Nanobody design against aspartate 1-decarboxylase

Target, bacterial aspartate 1-decarboxylase: MLRTLLKAKLRGGRLTGTELHYEGSIAIDRRLMEAADILAGEQVHVLNLSNGSRLITYAIPAPAASGALALRGAAARLGQTGDEVILLTYAQVDDLEARSFRSRVVHLGKHNRLAGKTPKRKA

Starting nanobody, numbered sequentially rather than by an antibody scheme: EVQLQASGGGLVQAGGSLRLSCAASRSISSLIYMGWYRQAPGKQRELVASIDNSGFKIYPDSVKGRFAISRDNAENTVYLQMNSLKPEDTAVYYCNTLTRRGRDFWGQGTQVTVSS

Here is the predicted structure of the unmutated complex.
């Protein structure tokens, strides 16, 4: 049996733009995608803390160190620049592995830069 | 494979303008984005501008309002118009692209020098 478990969470992000005339997606700074192990085309859930919406889209890479988090296409209707968002990805995990499966939480600071991680930090 | 040819660098006085060009060996409409990075001596390479297939543009605050990126799909070329240049804009400028298959390609650098 496969379980759908949280794989990655990007916290503390702010939308940097919206663009209606492109296919629905979210453009994400490649550094953030690498830190969260998010592949191009991977399904992404976007929780918008500013307006309460939740949408499902897919990741498109933006230039490394750009700080980009930009909604495109129909998704652009569900946010605006400056909105605080949480990005989530999920994995299908076998039942036996699910008990030891651990999600990755990536914290973002100003300009959507990766925030430092303290070794041995507990939840 | 993508070959990128950057040109348009040179020496200019502070307050002046330059226009960089980056010609691609294939249709730029097939690329996820094209952009410019720069690297000054002793500093890390930094993004200067990018434009993607939808025309979405990204600029860091250090150049916003002074630099403008554009593209010409017919000529497979991306341009960087640099206005109000400052000595701190002095760097080697590199053109970069990401293909739909997720591969990076880089052009040769072009030197931009802004004298005070």
């Amino acid at each position: 049996m496969l379980r759908t478990l949280l794989k990655a969470k990007l916290r503390g992000g702010r939308l940097t733009g919206t663009e209606l005339h492109y296919e629905g997606s979210i453009a994400i700074d490649r550094r953030l995608m690498e830190a969260a192990d998010i592949l191009a085309g991977e399904q992404v859930h976007v929780l918008n803390l500013s307006n309460g919406s939740r949408l499902i889209t897919y990741a498109i890479p933006a230039p490394a160190a750009s700080g980009a988090l930009a909604l495109r296409g129909a998704a652009a209707r569900l946010g605006q620049t400056g909105d605080e968002v949480i990005l989530l990805t999920y994995a299908q995990v076998d039942d036996l592995e699910a008990r030891s499966f651990r999600s990755r939480v990536v914290h973002l600071g100003k300009h959507n830069r990766l925030a430092g991680k303290t070794p041995k930090r507990k939840a | 494979e993508v070959q990128l040819q950057a040109s348009g660098g040179g020496l200019v006085q502070a307050g002046g303008s330059l226009r960089l060009s980056c010609a691609a060996s294939r249709s730029i409409s097939s690329l996820i984005y094209m952009g410019w990075y720069r690297q000054a001596p002793g500093k890390q390479r930094e993004l200067v501008a990018s434009i993607d297939n939808s025309g979405f543009k990204i600029y860091p605050d250090s150049v916003k309002g002074r630099f403008a990126i554009s593209r010409d799909n017919a000529e497979n070329t991306v341009y960087l118009q640099m206005n109000s240049l400052k000595p701190e804009d002095t760097a080697v400028y590199y053109c970069n692209t990401l293909t739909r298959r997720g591969r990076d390609f880089w052009g040769q650098g072009t030197q931009v020098t802004v004298s005070s």

Every structure and every effect on binding described here is predicted by computation, not measured.

1. What do S54->P and I58->V, both in the nanobody's CDR2 loop, do to the starting design? Result: The pair is predicted to impair binding. P54 keeps serine's contact with target Y22 and adds R72, while V58 rests on target S66. However, binder L47 loses target P63 and binder F56 loses target A70, perhaps because rigid proline shifts the fit. The starting design remains the parent, the best so far, on which swaps are made.

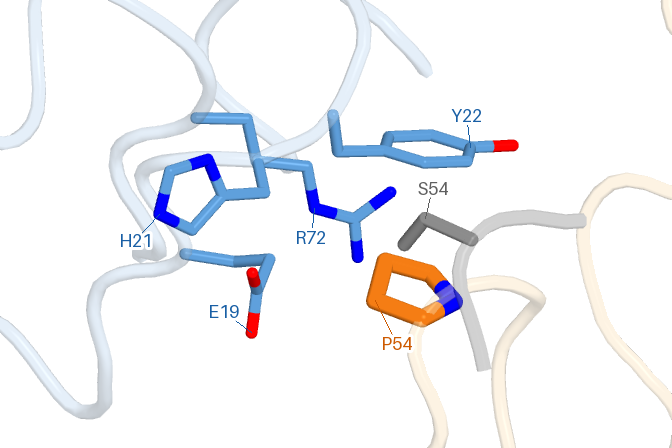
S54->P near target Y22 and R72, with the old side chain gray, the new one orange and target residues blue. Dashes in these pictures mark polar contacts in a single prediction; only those that persist from model to model count as bonds in the text.

2. What happens with I32->V in CDR1, F56->Y in CDR2 and G102->Q in CDR3? Result: This design is predicted to improve binding and becomes the parent. Y56 keeps target E19 and trades A70 for R72, charged neighbors that may suit the more polar ring. V32 loosens its contact with target P61, and Q102 grazes target R30, A40 and P61. No swap can be credited alone.

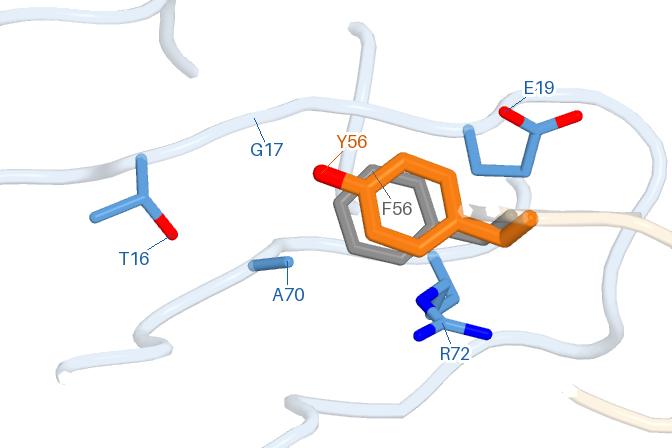
F56->Y beside target E19, A70 and R72.

3. How does CDR2 respond to S50->H, D52->S and S54->L? Result: The swaps are predicted to impair binding greatly, leaving no reliable placement on the target. In the parent, D52 forms a salt bridge with target R72, S54 touches target Y22 and S50 skims target P63. Removing the charge while enlarging both serines may be the cause.

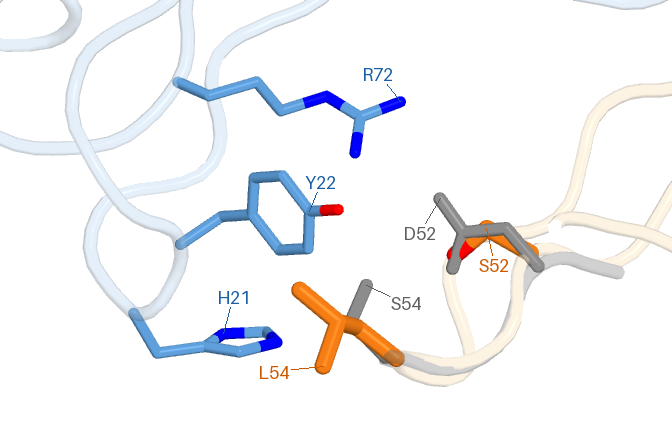
S54->L and D52->S, overlaid on the parent's pose, near target Y22 and R72.

4. What about two aromatic swaps, S50->F in CDR2 and L98->Y in CDR3? Result: Together they are predicted to impair binding. F50 lies against target A62 and P63, and Y98 keeps leucine's contacts with target R30 and P61. Two hydrogen bonds appear elsewhere, but binder framework residue Y37 loses its bond to the target A64 backbone, possibly displaced by the added bulk.

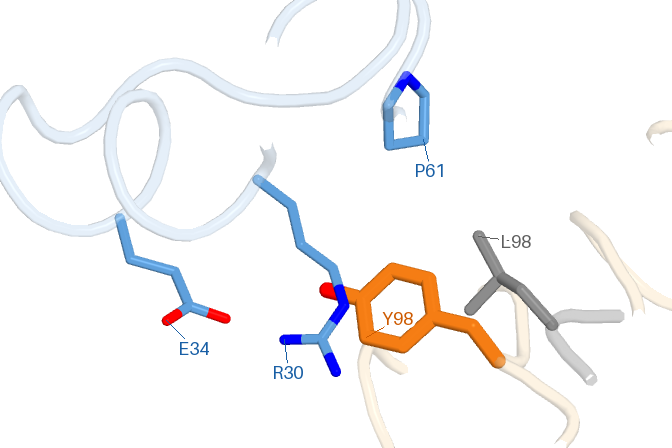
L98->Y beside target R30 and P61.

5. What follows from I58->W, L98->Q and, also in CDR3, D104->M? Result: The trio is predicted to impair binding severely, and its position is uncertain. Methionine cannot keep D104's salt bridge with target R30, a plausible cost. The parent's contacts from L98 to target R30 and P61, and from I58 to target S66, may also suffer.

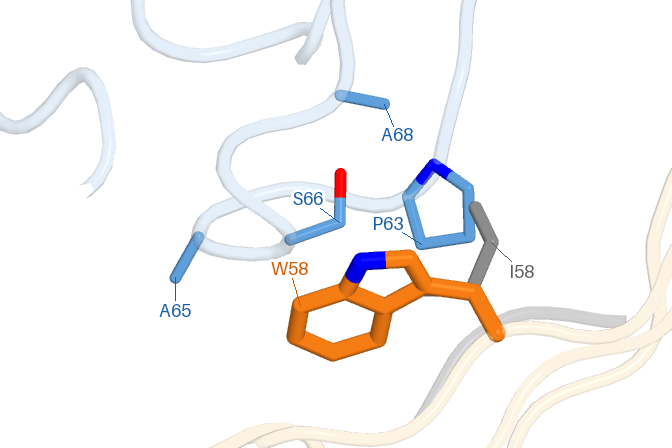
I58->W, overlaid on the parent's pose, near target P63, S66 and A68.

6. How does Y33->N in CDR1 fare with D52->R and Y56->L? Result: This combination is predicted to impair binding greatly, with no dependable pose. The acid paired with target R72 becomes a positive residue that probably repels it. The binder also loses the rings that meet target A62 and P63 (Y33) and E19 and R72 (Y56).

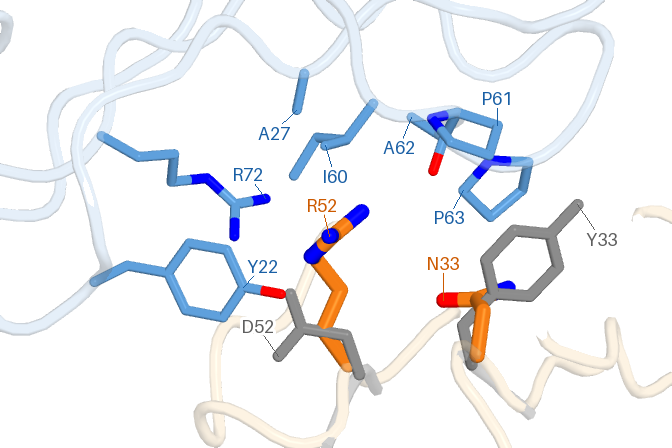
Y33->N and D52->R, overlaid on the parent's pose, near target A62, P63 and R72.

7. What do Y33->I, S54->R and Y56->N do? Result: They are predicted to impair binding sharply, and the new contacts cannot be trusted. The same two tyrosines are gone, and an arginine replacing the serine at target Y22 may bring positive charge too near target R72.

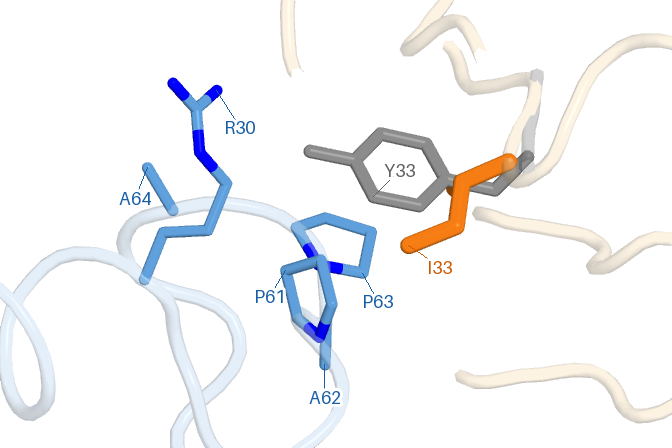
Y33->I, overlaid on the parent's pose, near target P61, A62 and P63.

8. What if CDR3 takes L98->F and D104->Y? Result: The design is predicted to impair binding greatly and has no convincing fit. As in design 5, the salt bridge from D104 to target R30 is removed. That may matter more than replacing leucine with a ring at target R30 and P61, though the effects are not separated.

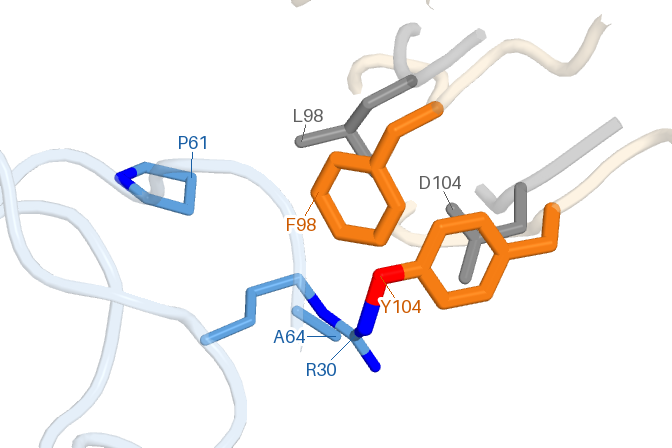
L98->F and D104->Y near target R30 and P61.

9. What comes of V32->Y with Y56->V? Result: These swaps are predicted to improve binding, and both pass into the new parent. Y32 rests on target P61, which valine only brushed, and binder Y33 regains that proline too. V56 keeps target E19 and R72 and adds Y22. Aromatic rings often sit well on proline, which may contribute here.

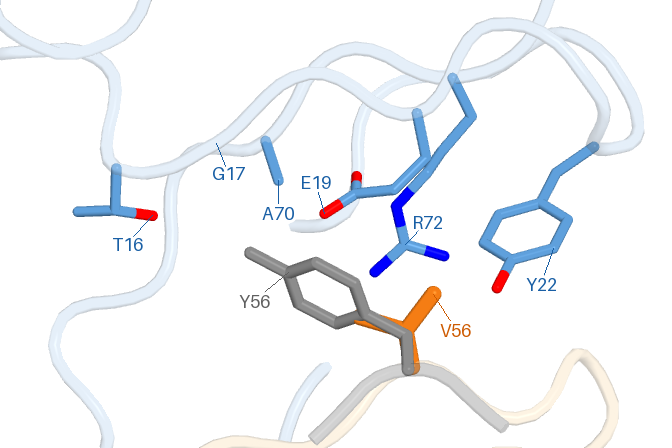
Y56->V among target E19, Y22 and R72.

10. How do Y33->E, I58->S and L98->I compare with this parent? Result: They are predicted to impair binding severely, leaving the pose unresolved. The parent's Y33 covers target P61 to P63, its I58 meets target S66, and its L98 meets target R30 and P61. Changing all three may sacrifice too much nonpolar contact.

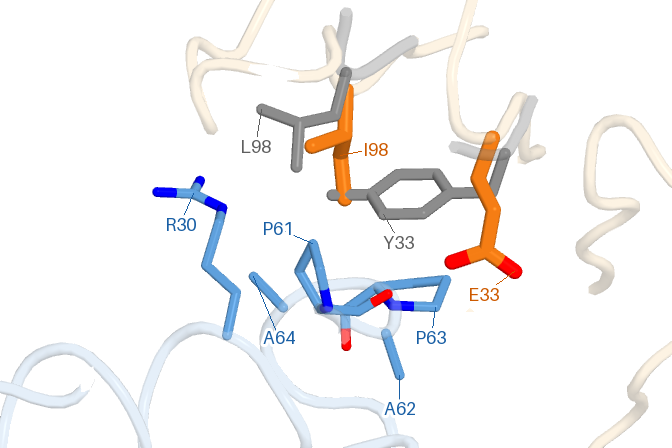
Y33->E and L98->I near target R30, P61 and P63.

11. What is the effect of I58->Y, L98->Y and D104->E? Result: The set is predicted to improve binding and is carried forward. Where isoleucine met only target S66, Y58 also reaches A62, P63 and A68 and hydrogen-bonds to R72. Y98 retains target R30 and P61, while the longer E104 lies along R30 and preserves the salt bridge. These broader contacts seem to outweigh those lost by binder L47 and V56.

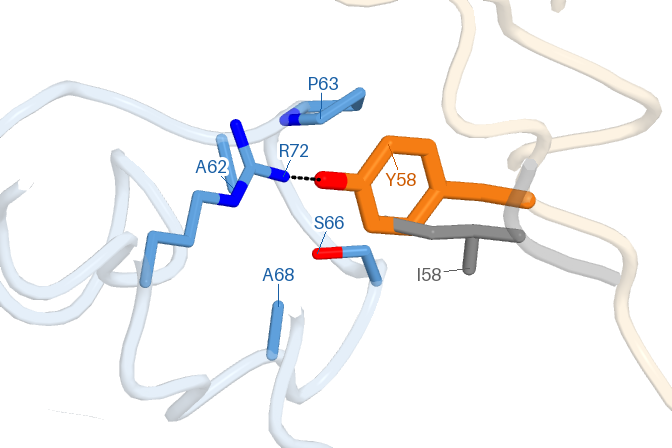
I58->Y among target A62, P63, S66, A68 and R72.

12. Where do Y32->F, Y33->I and E104->W lead? Result: This design is predicted to impair binding greatly and cannot be placed reliably. Target R30 loses both its hydrogen bond from binder Y33 and its salt bridge with binder E104, a likely penalty. Whether F32 keeps tyrosine's contacts with target A40, I60 and P61 is unknown.

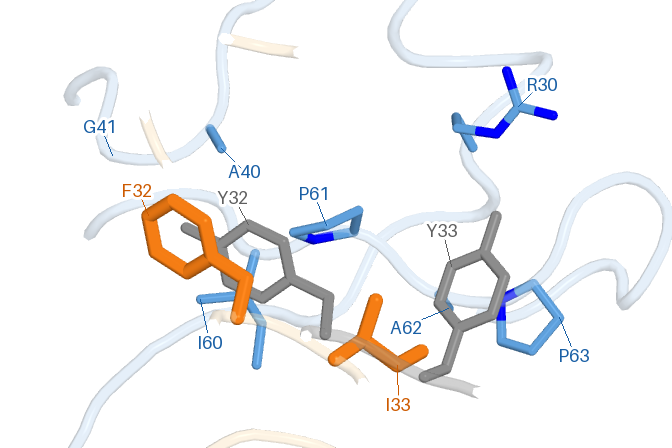
Y33->I and Y32->F near target R30, A40 and P61.

13. What happens when Y33->I comes with Q102->F? Result: The pair is predicted to impair binding sharply, again without a trustworthy pose. In this parent, Q102 sits against target L39 and A40 and hydrogen-bonds to the A40 backbone. Phenylalanine's side chain cannot make that bond, nor can isoleucine's replace Y33's bond to target R30.

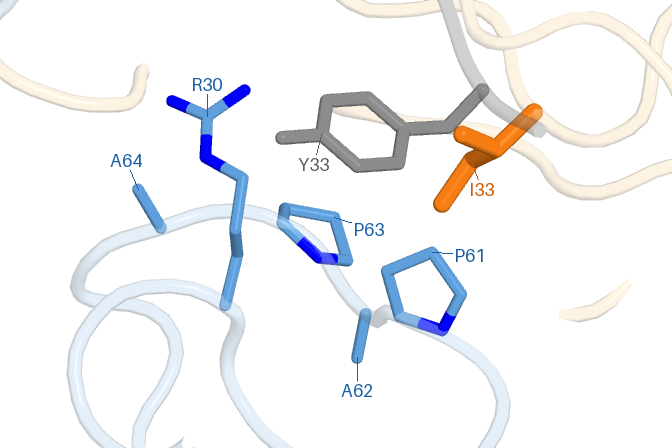
Y33->I near target R30, P61 and P63.

14. And when Y33->I comes with Q102->E? Result: This too is predicted to impair binding greatly. I33 keeps target A62 and P63 but loses R30 and P61, while E102 loses the backbone bond and only skims target A40. Binder Y32 and Y37 also shed contacts. Glutamate lacks glutamine's hydrogen-bond donor, which may explain part of the loss.

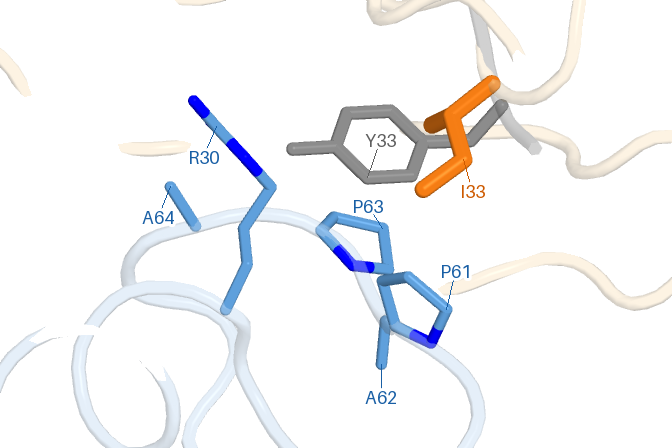
Y33->I beside target R30, A62 and P63.

15. What do Y33->S, D52->E and S54->D bring? Result: The three are predicted to impair binding. E52 and D54 both form salt bridges with target R72, but S33 gives up target P61 to P63 and hardly reaches R30. Binder Y32 also loses target A40 and I60. The extra charge pair apparently does not compensate.

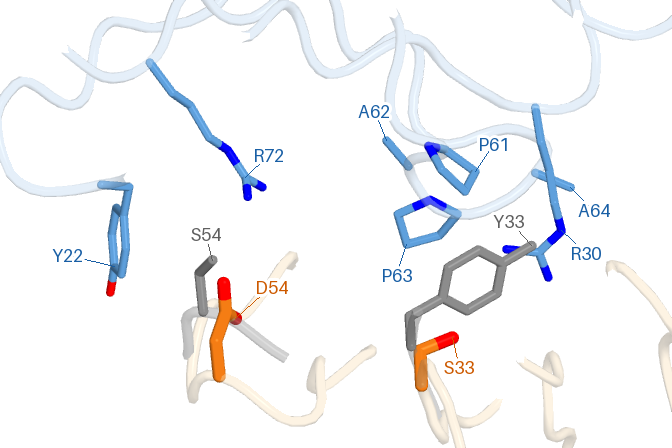
Y33->S and S54->D with target Y22, R30, P63 and R72.

16. How does Y33->D fare alongside S50->G? Result: The design is predicted to improve binding and replaces the parent. D33 gives up target P61 and A62, keeps P63, and turns the hydrogen bond with R30 into a salt bridge. Binder N96, in CDR3, gains a hydrogen bond to that arginine, while G50 eases off target P63. Charge pairing may repay the lost ring, although glutamate at 33, with different accompanying swaps, did not rescue design 10.

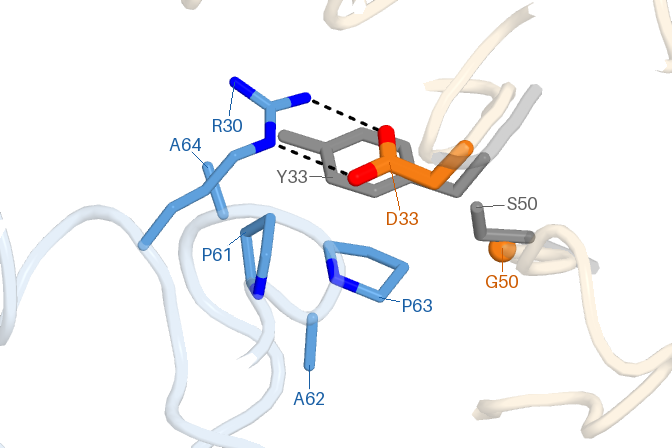
Y33->D and S50->G near target R30 and P63.

17. What about D33->Y, Y98->E and Q102->W? Result: Together these are predicted to impair binding. Y33 again covers target P61 to P63, E98 bridges to target R30, and W102 spreads over target R30, M33, L39 and P61. The cost may lie in the polar links lost: binder D33 and N96 to R30, and Q102 to the target A40 backbone.

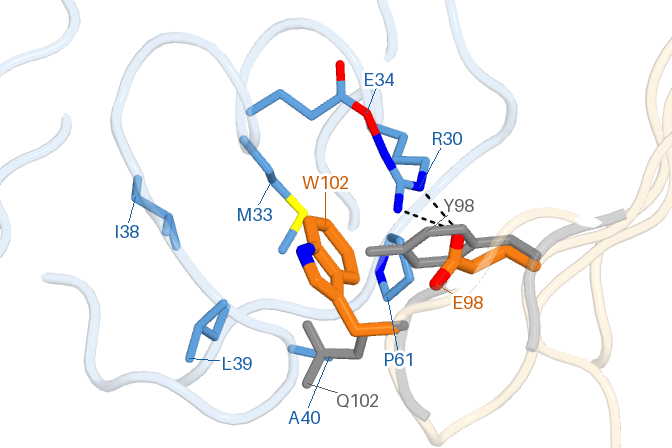
Q102->W and Y98->E near target R30, M33, L39 and P61.

18. What results from S54->W and Y98->D? Result: The swaps are predicted to impair binding. W54 keeps target Y22 and adds I60, while D98 gains a salt bridge with target R30 but loses P61. Since design 17 also puts an acid at 98, the ring may be preferable there, but the contacts do not settle the cause.

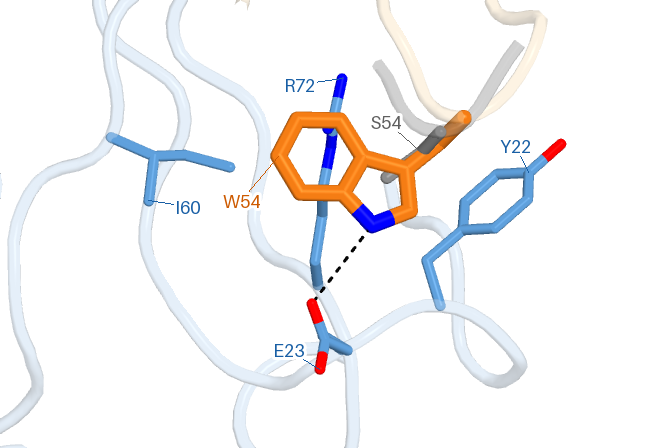
S54->W near target Y22, I60 and R72.

19. What do Y58->D and N96->P do? Result: They are predicted to impair binding severely, with no credible placement. Aspartate is probably too short to span target A62, P63, S66 and A68 as Y58 does. Proline cannot supply N96's hydrogen bond to target R30 and may distort CDR3.

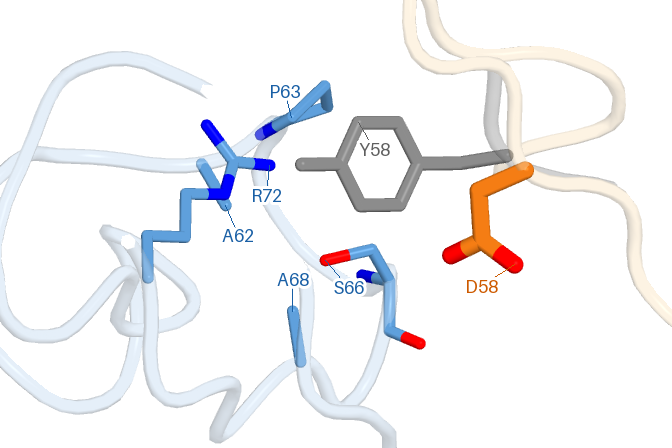
Y58->D, overlaid on the parent's pose, near target P63, S66 and R72.

The best overall is design 16, predicted to bind far better than the start. It carries I32->Y, Y33->D, S50->G, F56->V, I58->Y, L98->Y, G102->Q and D104->E.

Final sequence: EVQLQASGGGLVQAGGSLRLSCAASRSISSLYDMGWYRQAPGKQRELVAGIDNSGVKYYPDSVKGRFAISRDNAENTVYLQMNSLKPEDTAVYYCNTYTRRQREFWGQGTQVTVSS

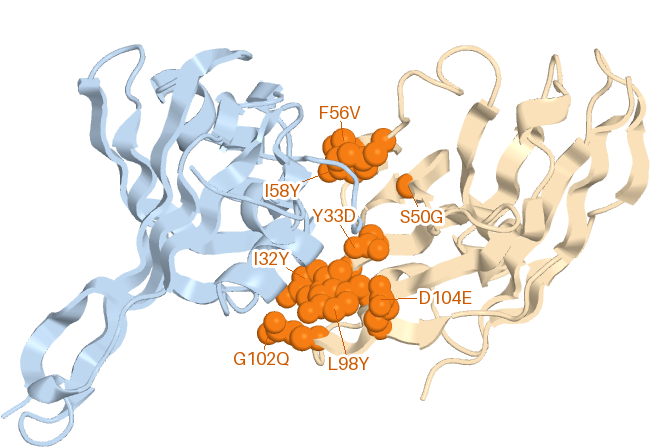
The whole final complex, with the target pale blue, the binder pale orange and side chains that differ from the start as orange spheres.

The predictions favor a binder that pairs acids with two target arginines and covers the stretch from P61 to A68. Binder D33 and E104 engage target R30, helped by a hydrogen bond from N96, and E104 also reaches target R31. Binder D52 engages target R72.

Around these charges, the favored side chains are mostly tyrosines: binder Y32 and Y98 on target P61, Y58 across target A62, P63, S66 and A68 with a bond to R72, and framework Y37 at the target A64 backbone. Glutamine at binder position 102 supplies a bond to the target A40 backbone. Small residues suit binder positions 50 and 54, and valine suffices at 56.

The predictions disfavor designs that remove the acid at binder position 52 or 104, add bulk at 50 or 54, put an acid at 98, or replace Q102. At 33, only tyrosine and aspartate appear in favored designs. Because every design combines swaps, these preferences are inferences that may depend on the neighboring residues.